Designing a minibinder for a lactococcin 972 family bacteriocin

A tryptophan, its broad ring set among small threonines and serines on a sheet of β-strands, marks the binding site on this target, a lactococcin 972 family bacteriocin from Streptomycetaceae. All structures and binding outcomes here are computed estimates, and none has been measured.

Target sequence: MAAASLAGISVVGISGTAHAGTTGSVSISVPGCIGHLNLAPNWAYGHLDSYTTTCWLTVFDRNDQTGKVSSQTISYGPGGSGDTGQFYHDSVVHAVAMAISNGSQSNDTAWYH

Starting binder, 64 residues: MKKYLAWLINKDGEIKFAAVEAEDAKAAVKKIIAKQKGKRYKIFLPAADDDDDDELDEEYQFDN

Predicted complex (target, then binder):
């Protein structure tokens, strides 16, 4: 079994030293917009589907040791879609979250390590 | 006047949405800060609602 992109960790990655985070997909919506936060063990990205309006999606990365938050926003008009870049996360230090808006309404996920 | 969209994140990780009308991003941030009544937020302005290039994906911090 190969661990994705976690080189060196896959050889000895049975310990907590890899600190692999939550995996899965989380979906949130507001009228006209759907966002997906896709989580791999140590990275994540957002996907925005815009249907009837212009939509914005932002992915956040929070360093729980420093409190620093960074982000990337994407936006598409009706019928558009696309992905953010990748953000690092793990079970210990870096958490990720996602928020979406249609310009007047908003929704957001929890923070995932 | 332009419409600015913003995310506000507090120390507990709560994410709030704000939309304000302002002449530029700095004015938008001032209006948002005035509404927060002494709470500390990190403010992210992901984009304006029109084609003006005054909007930037910026992080502002303030402390009361």
């Amino acid at each position: 079994m190969a661990a994705a992109s976690l080189a060196g960790i896959s050889v000895v990655g049975i310990s907590g030293t890899a600190h692999a985070g939550t995996t899965g997909s989380v979906s949130i919506s507001v009228p006209g917009c759907i966002g997906h936060l896709n989580l791999a063990p140590n990275w994540a990205y957002g996907h925005l589907d815009s249907y009837t309006t212009t939509c914005w999606l932002t992915v956040f990365d929070r360093n729980d040791q420093t409190g620093k938050v960074s982000s990337q926003t994407i936006s598409y008009g009706p019928g558009g879609s696309g992905d953010t870049g990748q953000f690092y996360h793990d079970s210990v230090v870096h958490a990720v979250a996602m928020a979406i808006s249609n310009g007047s309404q908003s929704n957001d996920t929890a923070w995932y390590h | 006047m332009k419409k600015y969209l913003a995310w506000l994140i507090n120390k507990d990780g709560e994410i709030k949405f704000a939309a304000v009308e302002a002449e530029d991003a700095k004015a938008a941030v001032k209006k948002i800060i005035a509404k927060q009544k002494g709470k500390r937020y990190k403010i992210f302005l992901p984009a304006a609602d029109d084609d003006d290039d005054d909007e930037l994906d910026e992080e502002y911090q303030f402390d009361n």

Each mutant is made from the working design, the best binder so far, and compared with it. Mutations always refer to the binder.

Problem. Would W7F/A48S be predicted to strengthen the binder's grip?

Solution. No, predicted binding stays roughly where it was, and the starting design remains. Trp7, in the binder's first strand, hydrogen-bonds to the target's Thr58 and lies against Thr58, Phe60, Ala99, Ile100, Ser101 and Ser106. Phenylalanine gives up the bond and the serines but covers the rest, suggesting that an aromatic ring does most of the job. Loop position 48 makes no steady contact either way.

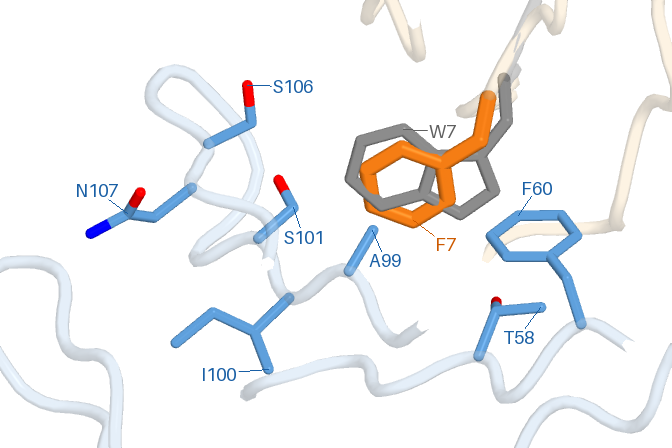
W7F near the target's Thr58, Phe60 and Ala99, with the old side chain gray, the new one orange and target residues blue. These views use one predicted model apiece and draw its polar contacts as dashes; the text follows the consensus of the predictions, so the two can differ.

Problem. Would swapping the working design for D51T/D53G improve the modelled binding?

Solution. Yes, an improvement, and both mutations are carried forward. Neither position 51, in a loop, nor 53, in the fourth strand, steadily touches the target before or after, so contacts do not explain the gain. Thinning a run of aspartates may ease charge repulsion within the binder.

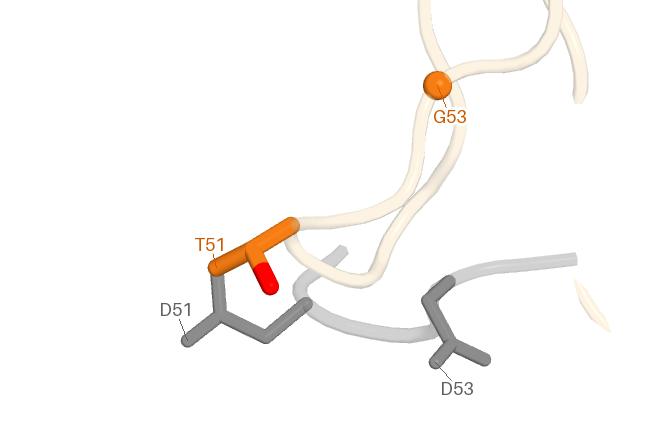
D51T/D53G, with the old binder laid onto the new pose and no target residue close enough to draw.

Problem. Does W7Q/K42T disrupt the predicted association?

Solution. Yes, severely, and no reliable complex emerges. Glutamine can hydrogen-bond but lacks the flat face that Trp7 lays across the target's sheet. In the third strand, threonine shortens the side chain that reached the target's Val69. The lost ring is a plausible cause, though the mutations are not separated.

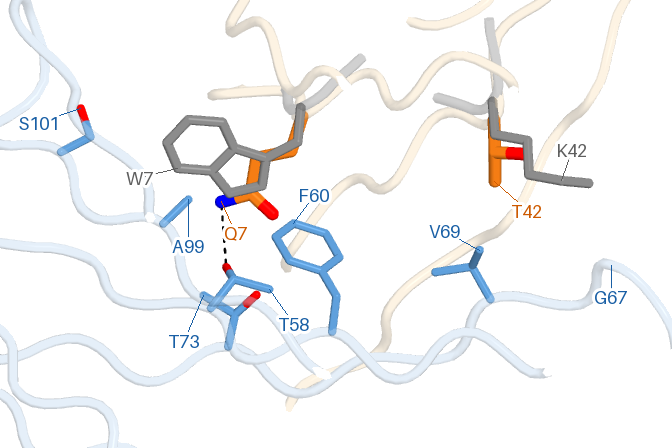
W7Q/K42T near the target's Thr58, Phe60, Val69 and Ala99.

Problem. With L5W/I9F/F17T, would you expect a stronger or weaker binder?

Solution. Much weaker, with no convincing placement in the model. In the first strand, Leu5 meets the target's Trp56 and Gly103, and Ile9 meets Phe60 and Trp111; larger rings may crowd both spots. In the second strand, threonine is probably too small to replace Phe17 over the target's Ser101, Gly103, Ser104 and Ser106.

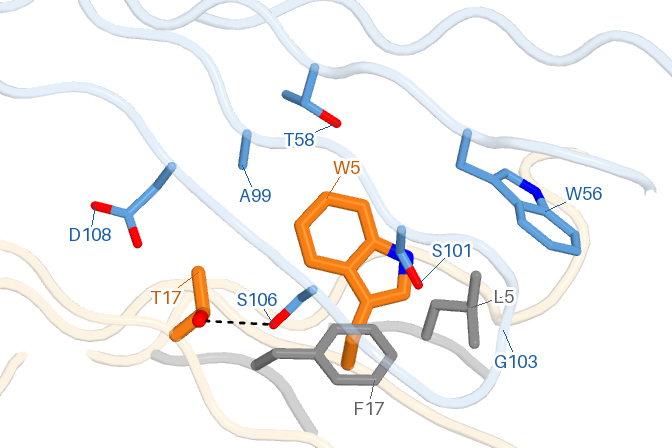
L5W and F17T near the target's Trp56, Ser101, Gly103 and Ser106.

Problem. Would P46F tighten the predicted grip?

Solution. Yes, it greatly strengthens modelled binding and joins the working design. Pro46, in the third strand, touches only the target's Thr73, whereas phenylalanine also reaches Trp56. The binder's Ala48 now rests on Trp56 too, and the backbones of its Gly53 and Asp54 hydrogen-bond to the target's Ser75 and Gln72. Aromatic packing probably helps, as may replacing proline with a residue better suited to a strand.

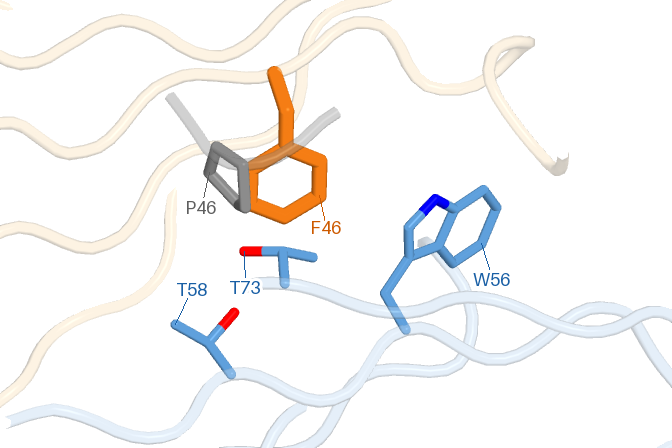
P46F beside the target's Trp56, Thr58 and Thr73.

Problem. Would moving to W7I/D54Q improve our predicted hit?

Solution. No, a major setback, leaving no trustworthy pose. Isoleucine is hydrophobic, but its branched shape may fail to cover the patch beneath Trp7. The other mutation alters the fourth-strand aspartate that hydrogen-bonds to the target's Gln72 and Tyr76, so it may share responsibility.

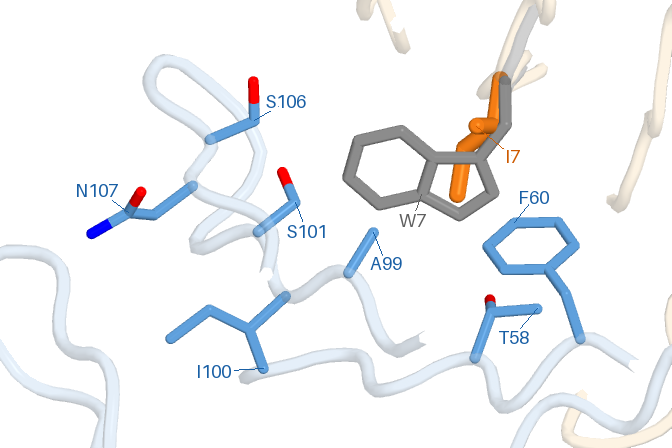
W7I near the target's Thr58, Phe60, Ala99 and Ile100.

Problem. Is F46Q/A48L expected to disrupt association with the target?

Solution. Yes, predicted association suffers badly. Gln46 keeps the target's Thr73 but loses Trp56, while Leu48 touches Trp56 as alanine did. The binder's Lys3 also loses its bond to the target's Gly103 backbone, and its Glu59 lets go of Thr73. This fits the idea that Trp56 favors a ring at position 46, though leucine may contribute to the loss.

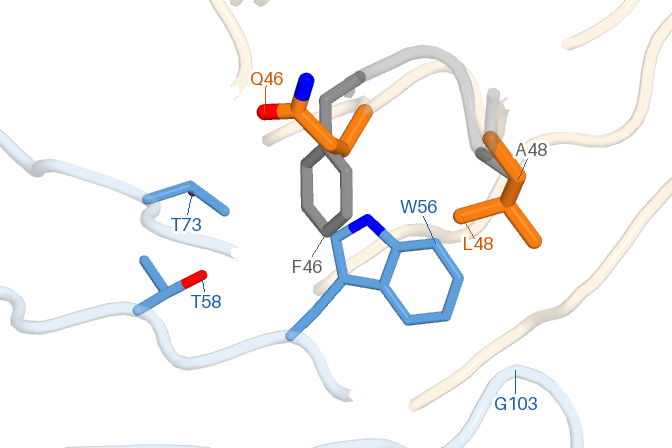
F46Q/A48L around the target's Trp56 and Thr73.

Problem. If L5V/I9M/A47G were made, would the model show a stronger or weaker binder?

Solution. Weaker by prediction, so it is set aside. The shorter Val5 loses the target's Trp56 and only grazes Gly103. Met9 retains Phe60 and Trp111 and adds Val69, while third-strand position 47 skims Trp56 either way. The binder's Ile15 and Ala48 also slip off Trp111 and Trp56, respectively. Thinner packing around the target's tryptophans is a likely explanation.

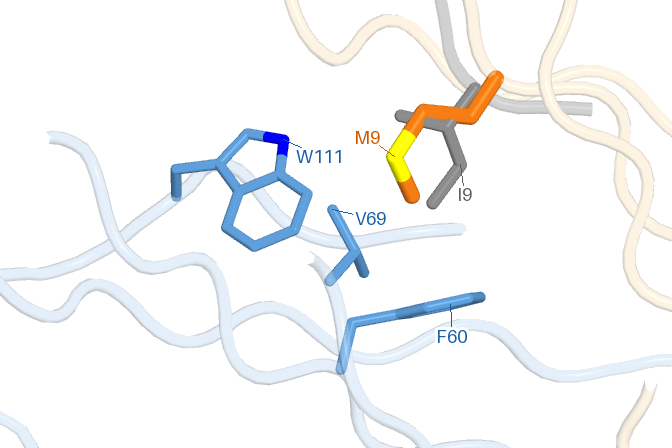
I9M among the target's Phe60, Val69 and Trp111.

Problem. Would W7M/F44V/D54A strengthen the modelled grip?

Solution. No, it weakens the predicted grip drastically, and the binder finds no dependable position. The mutant removes both Trp7 and the third-strand Phe44, which covers the target's Phe60, Val69 and Ser71. Methionine and valine probably leave too much of that surface bare. Ala54 also lacks aspartate's hydrogen-bonding side chain.

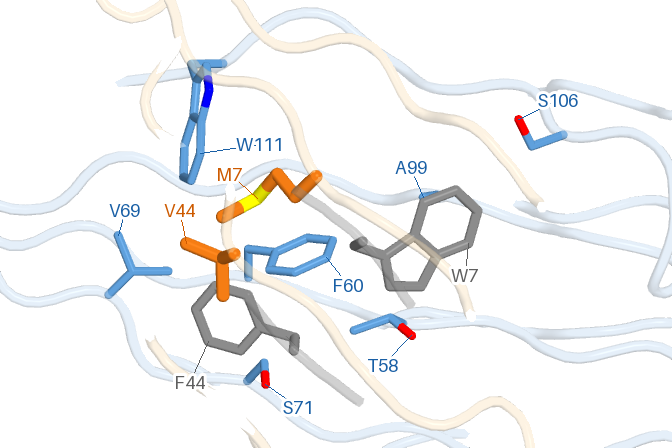
W7M and F44V near the target's Thr58, Phe60, Val69 and Ser71.

Problem. Would trading the working design for K3R/D54I/E55I improve predicted binding?

Solution. Yes, an improvement, and all three are kept. Arg3, in the first strand, preserves lysine's bond to the target's Gly103 backbone. Ile54 exchanges hydrogen bonds to Gln72 and Tyr76 for packing against Gln72 and Ile74. In the adjoining loop, where Glu55 only brushed the target, Ile55 lies against Thr73 and Ser75 and pairs its backbone with Thr73.

The binder's Thr51 and Asp57 gain hydrogen bonds along this same target strand, while its Leu56 and Glu59 lose contact with Thr73. Isoleucine favors extended backbones and may help the chains pair, but no mutation can be credited alone.

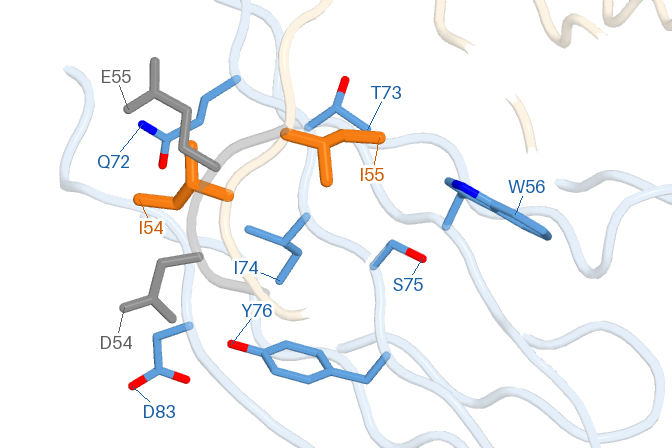
D54I and E55I alongside the target's Gln72, Thr73, Ile74 and Ser75.

Problem. Does K42L/D63N disrupt the computed association?

Solution. No, predicted association is essentially unaffected, and the working design stands. Leucine touches the target's Val69 as the hydrocarbon portion of lysine presumably does. Position 63, in the fifth strand, has no lasting contact in either form.

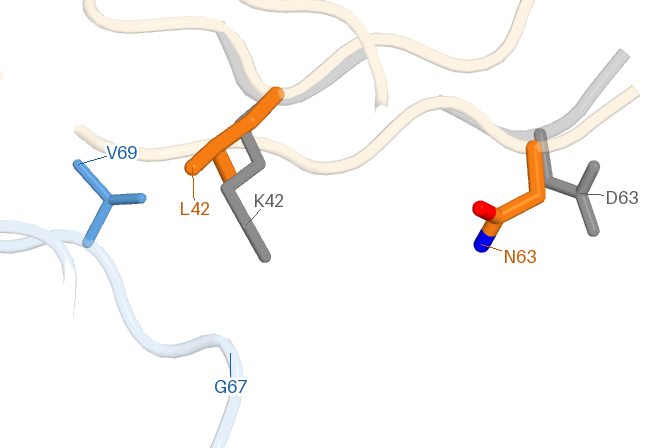
K42L/D63N, with the target's Gly67 and Val69.

Problem. Would you expect A48D to give a stronger or weaker binder?

Solution. Weaker, in the model. This loop residue still touches the target's Trp56, but the binder's Asp57 loses its bond to the Thr73 backbone. A carboxylate may be a poor neighbor for the largely nonpolar ring, and it lengthens the binder's adjacent acidic run.

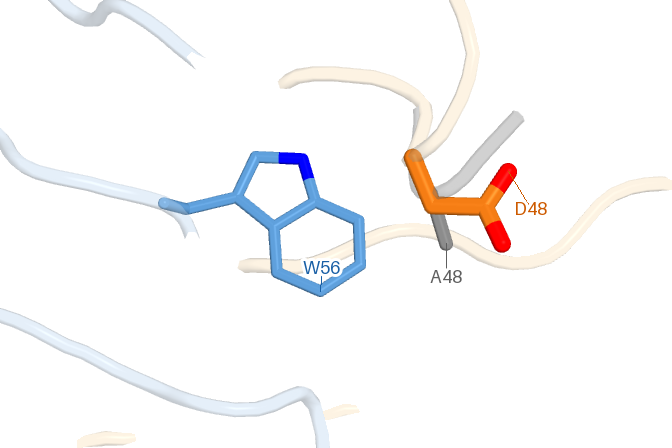
A48D beside the target's Trp56.

Problem. Would A19E strengthen the predicted hold on the target?

Solution. No, modelled binding stays about level, and alanine remains. Either side chain at this second-strand position only grazes the target's Gly103. The added charge can probably stay in water at the rim of the interface.

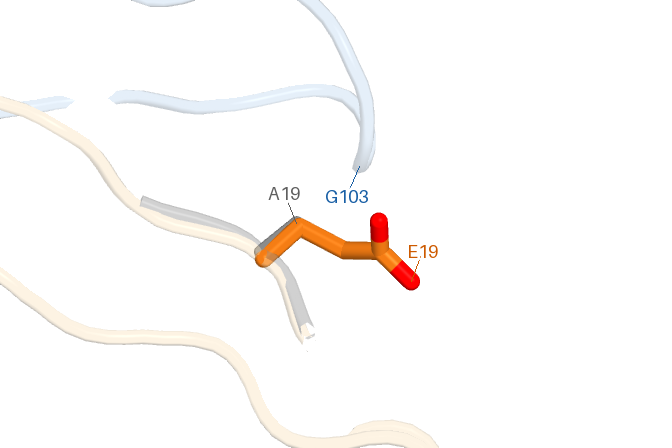
A19E near the target's Gly103.

Problem. Would switching to L5A/F17I/D50A improve our hit in the model?

Solution. No, a large predicted setback. Ala5 no longer reaches the target's Trp56 or Gly103, and Ile17 keeps only Ser106 from the stretch that phenylalanine covered. Loop position 50 remains marginal. The binder's Ala48 also leaves Trp56, and its Asp57 loses bonds to Ser71 and the Thr73 backbone. Shrinking both hydrophobic residues probably uncovers the area around the target's Gly103 loop.

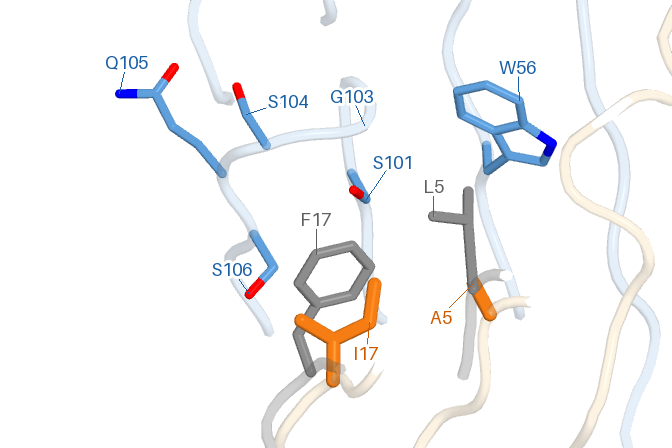
L5A and F17I near the target's Trp56, Ser101, Gly103 and Ser106.

Problem. Is A48E/T51Y predicted to disrupt association?

Solution. Yes, modelled association weakens. Glu48 still meets the target's Trp56, again placing an acid beside the ring. Tyr51 trades threonine's hydrogen bond to the target's Ser75 for contact with its Thr54, and the binder's Asp57 loosens from Thr73. The result echoes A48D, although the lost Ser75 bond may also matter.

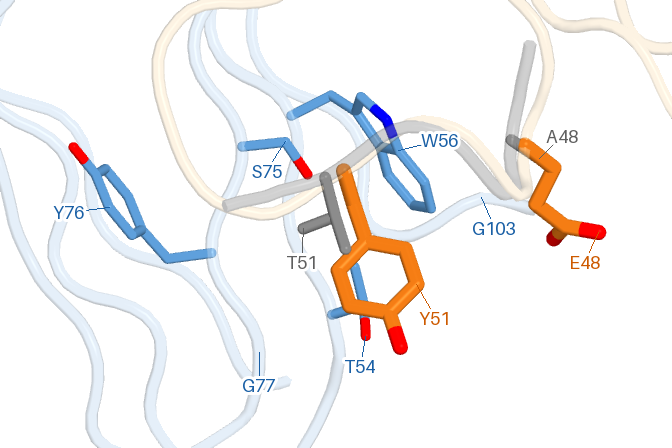
A48E/T51Y near the target's Thr54, Trp56 and Ser75.

Problem. If I15N/F17R/F46Y were made, would you predict a stronger or weaker binder?

Solution. Far weaker, with no credible modelled complex. Ile15, in the second strand, contacts the target's Phe60, Asp108 and Trp111, and polar asparagine seems ill suited to those rings. Arginine puts a flexible, charged chain in place of Phe17. Tyr46 keeps a ring and adds a hydroxyl, whose effect cannot be read in this company.

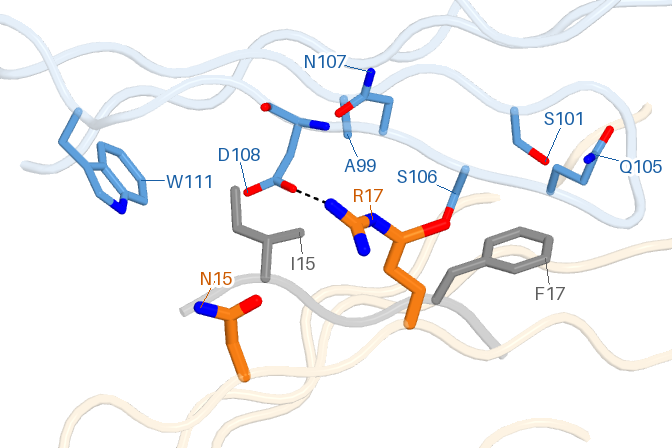
I15N and F17R near the target's Ser101, Ser106, Asp108 and Trp111.

Problem. Would F44V/F46W/G53A strengthen the computed grip?

Solution. No, the predicted grip is much weaker. Val44 keeps the target's Phe60 but loses Val69 and Ser71. Trp46 reaches the same partners as phenylalanine, Trp56 and Thr73. Ala53 loses glycine's backbone pairing with the target's Ser75, and the binder's Thr51 loses its bond there too. Reduced coverage, disturbed strand pairing and the bulkier ring could each contribute.

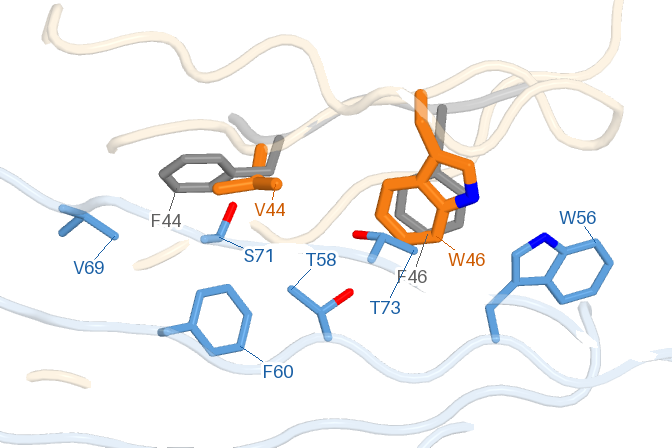
F44V and F46W near the target's Trp56, Phe60, Val69 and Thr73.

Problem. Would replacing the working design with K42L improve predicted binding?

Solution. No, it is a lateral change in the model, and lysine stays. Both side chains touch the target's Val69. With the mutation isolated, the positive charge at this third-strand position appears dispensable.

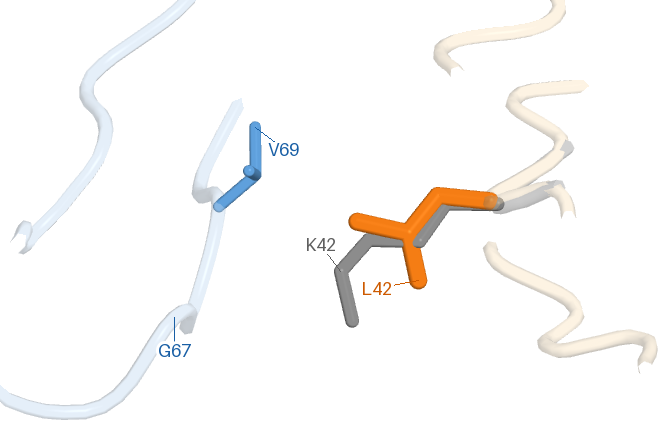
K42L beside the target's Gly67 and Val69.

The best design overall carries K3R/P46F/D51T/D53G/D54I/E55I. It is predicted to bind far better than the starting design, with a confidently modelled interface.

Final sequence: MKRYLAWLINKDGEIKFAAVEAEDAKAAVKKIIAKQKGKRYKIFLFAADDTDGIILDEEYQFDN

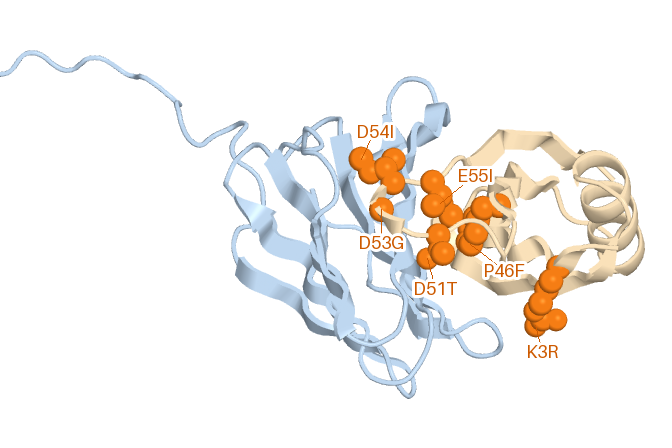
The final complex, target pale blue and binder pale orange, with side chains that differ from the start as orange spheres.

For this target, the predictions favor broad hydrophobic coverage of the sheet. Binder position 7 suits tryptophan or phenylalanine over the target's Thr58, Phe60 and Ala99. Phenylalanine at 46, against the target's Trp56 and Thr73, is the best-supported single gain. Mutant combinations also argue for keeping the binder's Phe17 over the Gly103 loop, Phe44 over Phe60 and Val69, Leu5 against Trp56, and Ile9 and Ile15 against Phe60 and Trp111.

The predictions also favor backbone pairing along the target's Thr73 to Ser75, with the binder supplying Gly53, isoleucines at 54 and 55, and hydrogen bonds from Thr51 and Asp57. Binder positions 19, 42 and 63 tolerate the changes tried. They argue against a nonaromatic residue at 7, smaller or polar replacements in the hydrophobic patch, and an acid at 48, where a small, neutral side chain suits the target's Trp56.